Q: The target is a phasin domain-containing protein from Paracoccaceae, with this sequence: MVKKTETKTGMAGVFAVPDDIGLGMVNKMLRPQMAMAQAIIDQHIETLEFLKTRFERDREMLGVLSQTVDPVQAATLWSEFWQRSASDYAMESAKLSTSLQHVTEQAIKSATEESEAIAQAMTGKS

The starting minibinder has this sequence: DFLEKLEEIFSDPKKLEKFGKKFLAYASFAEPLYIANAFEKITGVDVSGEKKKGLEEFKKLLEEI

Folding the sequences together gives this model.
């Protein structure tokens, strides 16, 4: 079976929108998705920065433990490390939820504004 | 299949939130665990109770997500 080299052009012609509501309207429909993708990537960056901080604290704890010979002091250091770790993860989890809730709210607002713009453009053409 | 799941997660903030929370729940157990093991080796103080409690808390967090 011979592969057709013109498939892309033919398919684009079949799925093309009218020029006067065409690429401008499609671009407006995609803006909320691009903003959401950027916010999602930013959240991944935040998670990586958080983990970096956690590993820095782990290395610090190992250093302190290697210098500690008093079992009472060692138990205190462990208790503080464990409590801080639990607190750090709880705060980061809450921050993730808040950040993504904000992203969702902005996406809904943008989609509503784009739907209104599309409807107005279509009404104006008719 | 794995790439398909990755793309799905990156495109949907609700799925990203679930993935992120599951990852943080796992990390909250796994990361301190190796410090707990080092603590036992260095000090001789047994913290198996705290390791077990951490595992149970991780399982509980997964059920809530």

A: Every structure and binding effect discussed here is computed, and none is measured.

Q: Should the binder mutations S11K/P32S make it bind worse than the starting design?

A: No, predicted binding is about the same. In the binder's first helix, Ser11 only grazes target Met36, and lysine finds no steady partner. In the second helix, serine keeps Pro32's contact with target Trp82, so the proline ring seems dispensable. The start remains the working design.

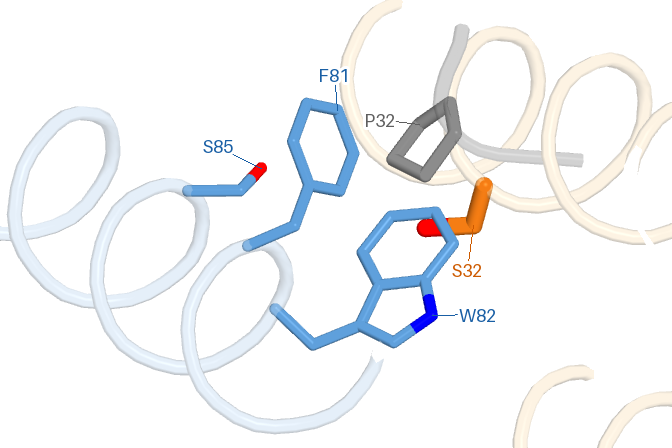
P32S beside target Phe81, Trp82 and Ser85, with the old side chain gray, the new one orange and target residues blue. Dashes in these pictures mark polar contacts in a single prediction; the description keeps to bonds found in a majority of the models.

Q: What does S28I/E31D do to binding?

A: Decline, and a large predicted one. Binder Ser28 lies against target Tyr89, while Glu31 hydrogen-bonds to that tyrosine and forms a salt bridge with target Arg54. The candidate cannot be placed reliably. Isoleucine may crowd the ring, and the shorter aspartate may fall short of its partners.

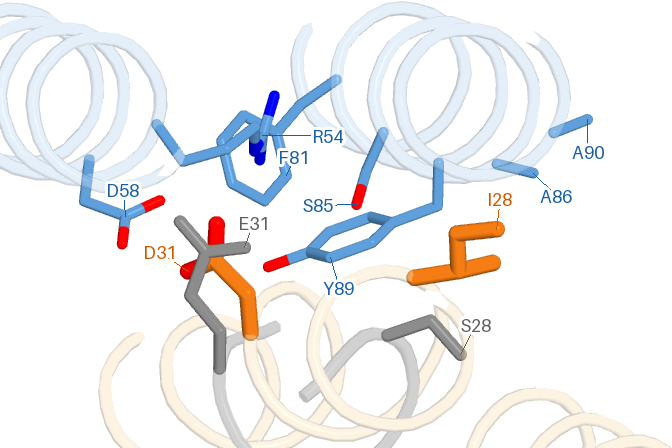
S28I/E31D laid onto the earlier pose, near target Arg54, Asp58 and Tyr89.

Q: Can E31R/I35S be regarded as beneficial?

A: No, it is predicted to be detrimental, and the binding position becomes uncertain. Arginine would put a positive charge beside target Arg54, replacing the salt bridge. Serine would remove much of the surface that binder Ile35 sets against target Asp58, Leu62 and Phe81. Either could be responsible.

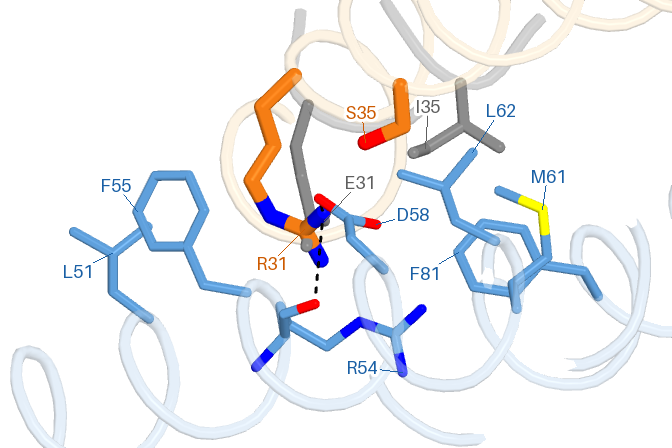
E31R/I35S with target Arg54, Asp58, Leu62 and Phe81.

Q: Should S11D/S28T bind worse than the working design?

A: Yes, far worse by prediction, with no trustworthy placement. Binder position 11 has little contact to lose, so I suspect position 28. Threonine, like isoleucine, branches close to the backbone and may not fit against target Tyr89, though the added negative charge could also matter.

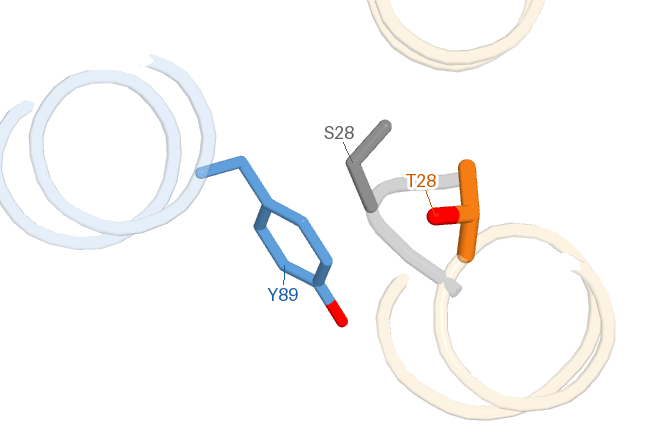
S28T next to target Tyr89.

Q: How would you sum up K21N/Y34N?

A: As a predicted decline. Binder Lys21 rests against target Leu96 and hydrogen-bonds to Ser97, a reach asparagine may lack. Binder Tyr34 has no steady target contact, but asparagine is a poor helix former at either site. The candidate's placement is too uncertain to test these ideas.

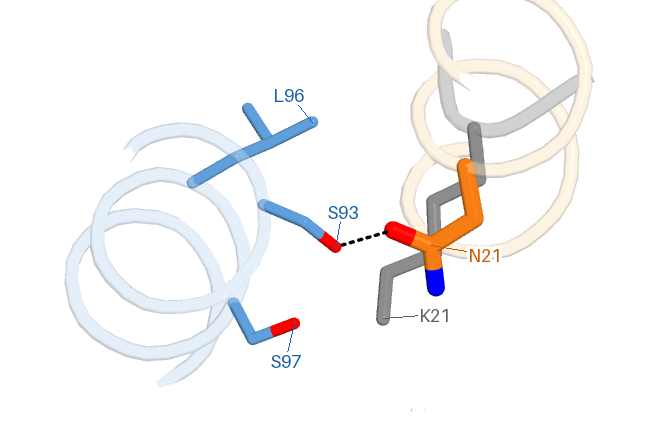
K21N near target Ser93, Leu96 and Ser97.

Q: Is S28G good for engaging the target?

A: Yes, it is predicted to help. Without a side chain, binder position 28 only brushes target Tyr89. Binder Pro32 gains target Phe81 and Ser85, and binder Leu55 gains Trp82, although binder Phe39 loses Ala74. Removing bulk probably lets the helix settle better, which fits the losses in candidates carrying isoleucine or threonine here. S28G enters the working design.

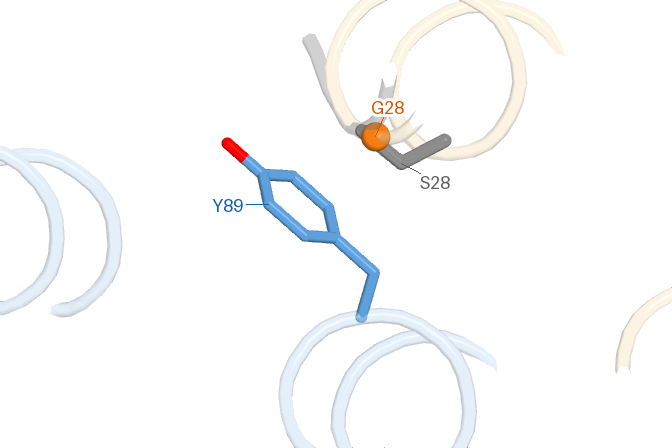
S28G facing target Tyr89.

Q: Should F23A/E31D weaken binding?

A: Yes, predicted binding is far worse, and no dependable arrangement emerges. Alanine removes the binder ring that covers target Thr47 and Leu51, while aspartate shortens the link to target Arg54 and Tyr89. Every candidate so far that replaces Glu31 fares badly, but each carries another mutation too.

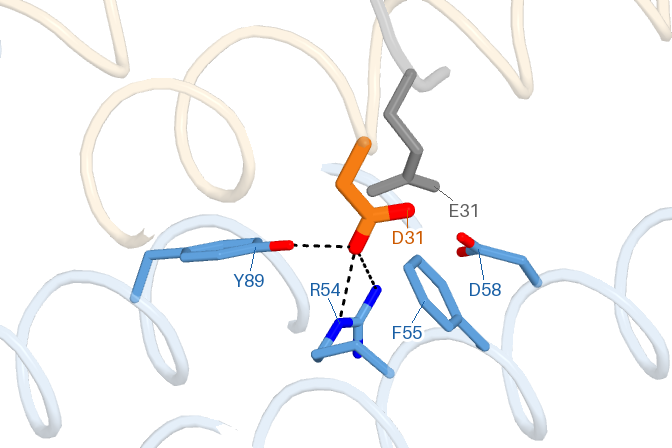
E31D among target Arg54, Phe55, Asp58 and Tyr89.

Q: What is the verdict on K21F/A27I?

A: Decline, in the prediction. The binder sits differently: position 21 trades its hydrogen bond to target Ser97 for contacts with Ile40, Gln43 and His44, and position 27 moves from target Tyr89 to Leu51 and Phe55. The larger hydrophobic side chains find partners, but apparently at the cost of a better arrangement.

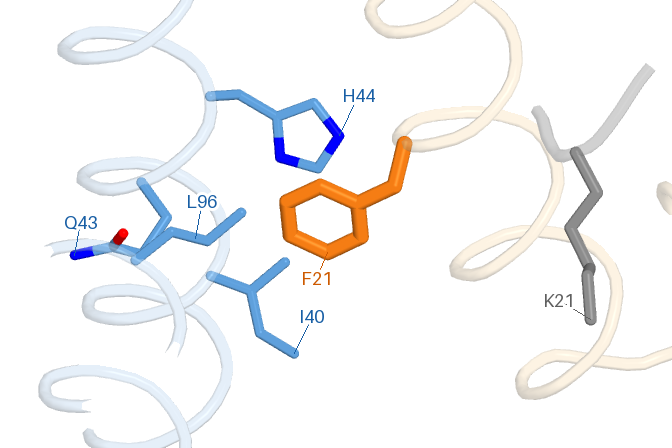
K21F with target Ile40, Gln43, His44 and Leu96, the old binder laid onto the new pose.

Q: Does I35T/V47M count as beneficial?

A: Yes, it is expected to improve binding. Binder Thr35 keeps isoleucine's contacts with target Asp58, Leu62 and Phe81, adds Trp78, and hydrogen-bonds to Asp58. Its methyl and hydroxyl groups plausibly suit this partly oily, partly charged patch. In the binder's loop, Met47 lies against target Trp78 as valine does. Their contributions cannot be separated, and both are carried forward.

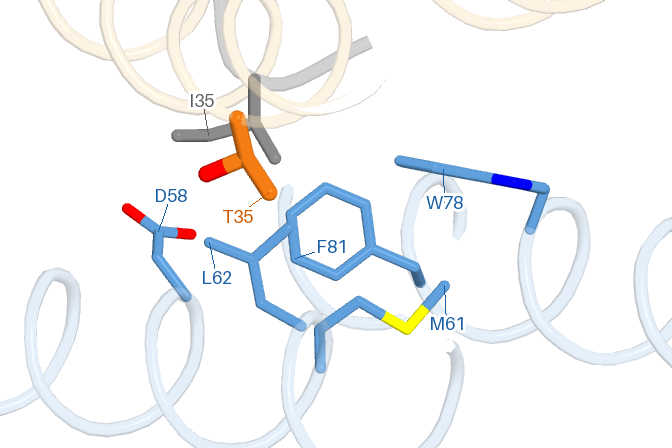
I35T with target Asp58, Met61, Leu62, Trp78 and Phe81.

Q: Should P32A/E50P bind worse than that design?

A: No, about the same in the prediction. Binder Ala32 keeps target Trp82 but loses Phe81 and Ser85. In the third helix, Pro50 gives up glutamate's contact with target Trp78 and hydrogen bonding to Trp82. The binder shifts, bringing Thr35 against target Met61 and Ala38 against Leu62, which may compensate. Neither mutation is kept.

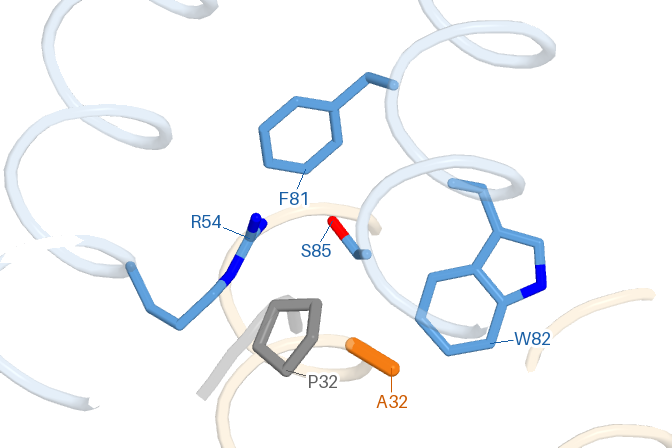
P32A near target Arg54, Phe81, Trp82 and Ser85.

Q: What is the effect of L16A/E57D?

A: None is predicted. Binder Leu16 nestles against target Ile40 and Leu100, which alanine only skims, and Asp57 loses glutamate's contacts with target Trp82 and Gln83. Binder Pro13 gains target Met36 and Ile40, perhaps making up for the smaller neighbor. The working design is unchanged.

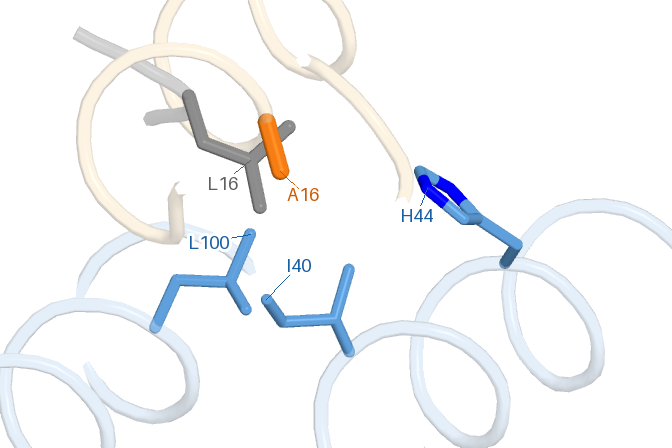
L16A with target Ile40, His44 and Leu100.

Q: Can F10G/L24K be considered helpful?

A: No, it is predicted to be very harmful, leaving the binder without a reliable position. Binder Leu24 sits among target Phe50, Tyr89, Glu92 and Ser93, where burying a lysine charge would probably be costly. Binder Phe10 touches the target only lightly, but glycine could loosen the first helix.

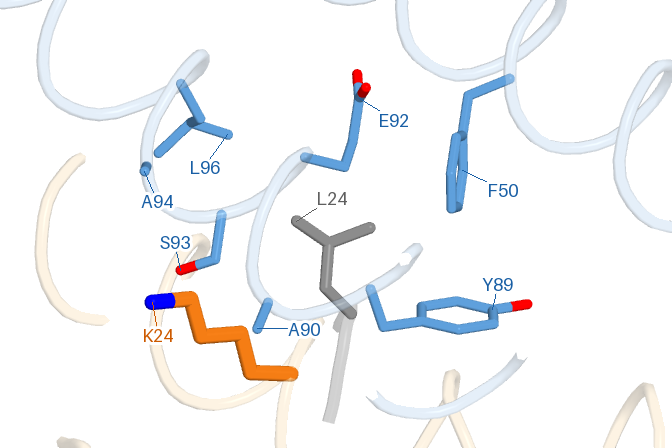
L24K laid onto the earlier pose, among target Phe50, Tyr89, Glu92 and Ser93.

Q: Should E17M/I65S bind less well?

A: Yes, it is predicted to be worse. Binder Met17 keeps target Ser97 and Leu100 and adds Leu96, but loses glutamate's hydrogen bond to Ser97. At the binder's tail, serine drops Ile65's faint contact with target Ser93. The hydrogen bond may be worth more than the extra hydrophobic contact.

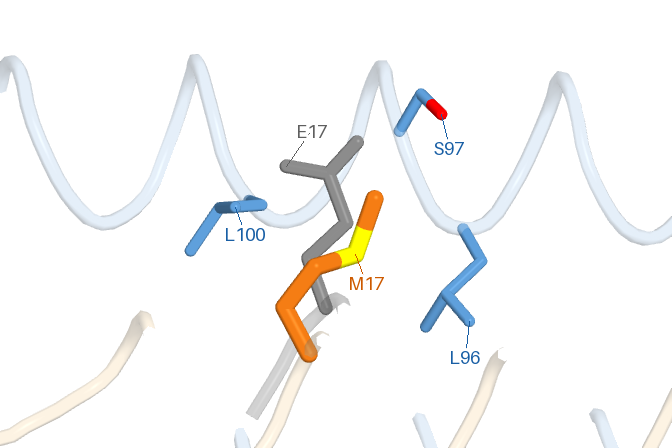
E17M beside target Leu96, Ser97 and Leu100.

Q: How would you sum up F39L/E50K?

A: As a large predicted decline. Binder Phe39 spans target Leu62, Leu65 and Trp78, whereas Leu39 leaves both leucines for Ala74 and Ala75, keeping Trp78. Binder Lys50 hydrogen-bonds to target Ser79 instead of Trp82. Since the candidate with Pro50 tolerates losing the glutamate, I suspect the missing ring, though the charge reversal may contribute.

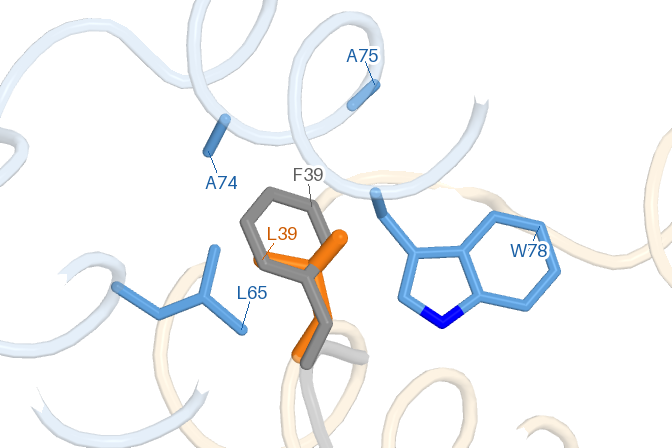
F39L with target Leu65, Ala74, Ala75 and Trp78, the old binder laid onto the new pose.

Q: Is L16A/G20L beneficial?

A: Yes, according to the prediction. Binder Gly20 hardly reaches target Leu96, while leucine contacts Gln43, His44, Thr47 and Leu96. Ala16 again loosens its hold on target Ile40 and Leu100 as binder Pro13 gains Met36 and Ile40. L16A makes no difference when paired with E57D, so the likely benefit is Leu20 filling a gap, perhaps with Ala16 making room. Both join the working design.

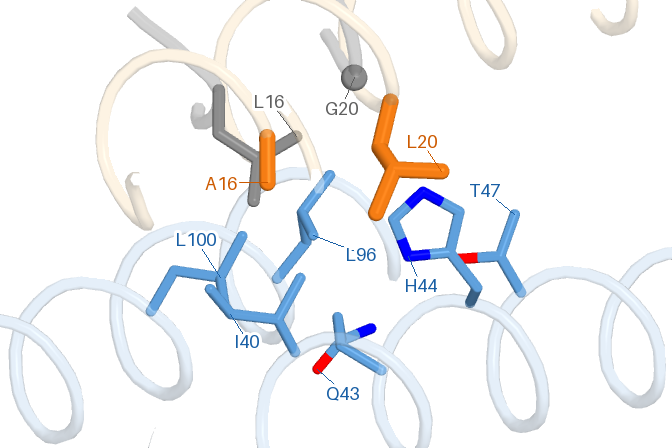
L16A/G20L with target Ile40, Gln43, His44, Thr47, Leu96 and Leu100.

Q: Should E4K/E50P bind worse than this design?

A: Yes, predicted binding drops. Binder position 4 has no steady target contact either way. Pro50 keeps a backbone hydrogen bond to target Trp82 but loses glutamate's side-chain bond and its contact with Trp78. An earlier candidate tolerates Pro50, so the cost may depend on its surroundings or come from Lys4.

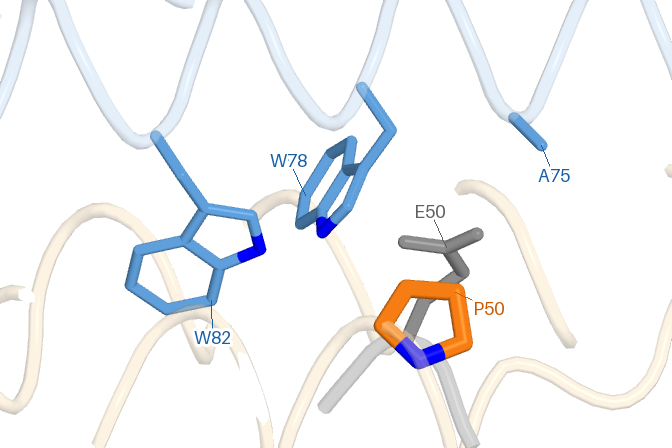
E50P near target Ala75, Trp78 and Trp82.

Q: A verdict on K5E/P32S?

A: Improvement, as predicted. Binder position 5 has no steady target contact before or after. Ser32 gives up proline's fit against target Phe81, Trp82 and Ser85, only grazing Trp78 and Trp82. Binder Ile9 gains a backbone hydrogen bond to target His44 and Lys21 bonds to Ser93, while Thr35 loses its bond to Asp58. Removing proline may relax the helix, but P32S brings no gain alongside S11K, so the cause is unclear. Both mutations are kept.

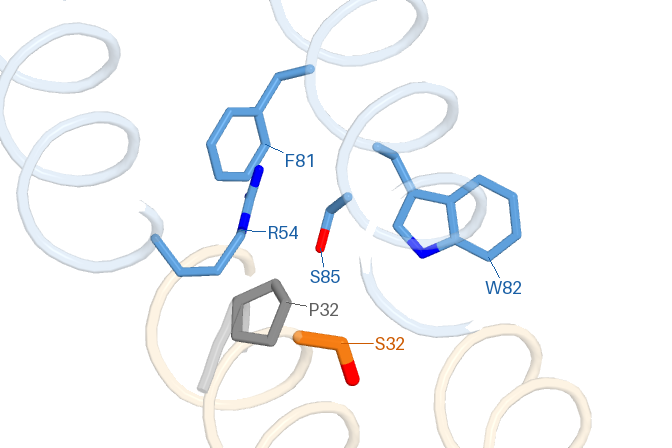
P32S with target Arg54, Phe81, Trp82 and Ser85.

Q: Which design comes out best overall?

A: The one carrying K5E/L16A/G20L/S28G/P32S/I35T/V47M, which is predicted to bind far better than the start, with a confidently modelled interface. Its sequence is: DFLEELEEIFSDPKKAEKFLKKFLAYAGFAESLYTANAFEKITGVDMSGEKKKGLEEFKKLLEEI

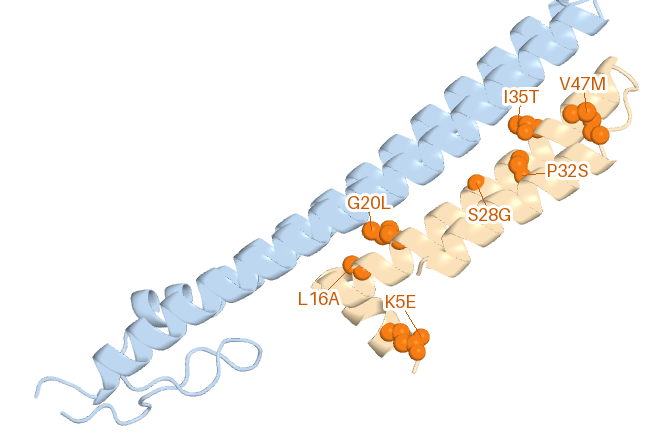
The final complex, with the target pale blue, the binder pale orange and side chains that differ from the start as orange spheres.

Q: What does this target want from a binder?

A: The predictions favor a long helix, here the binder's second, laying hydrophobic side chains along the target's helices. Binder Leu20 fills the space by target His44, Thr47 and Leu96, Phe23 covers Thr47 and Leu51, Leu24 meets Phe50 and Tyr89, and Phe39 reaches Leu65 and Trp78. Position 28 does best as glycine, and positions 16 and 32 can be small.

They also favor polar side chains with enough reach: binder Glu17 and Lys21 for target Ser97, and Glu31 for Arg54 and Tyr89. Binder Thr35 suits the mixed patch by target Asp58 and Phe81, even without its hydrogen bond, and Met47 and Glu50 lie against target Trp78.

They disfavor branched side chains at binder position 28, a charge at 24, smaller side chains at 23 or 39, and replacing Glu17, Lys21 or Glu31. These warnings are inferences from paired mutations, since only S28G is assessed alone.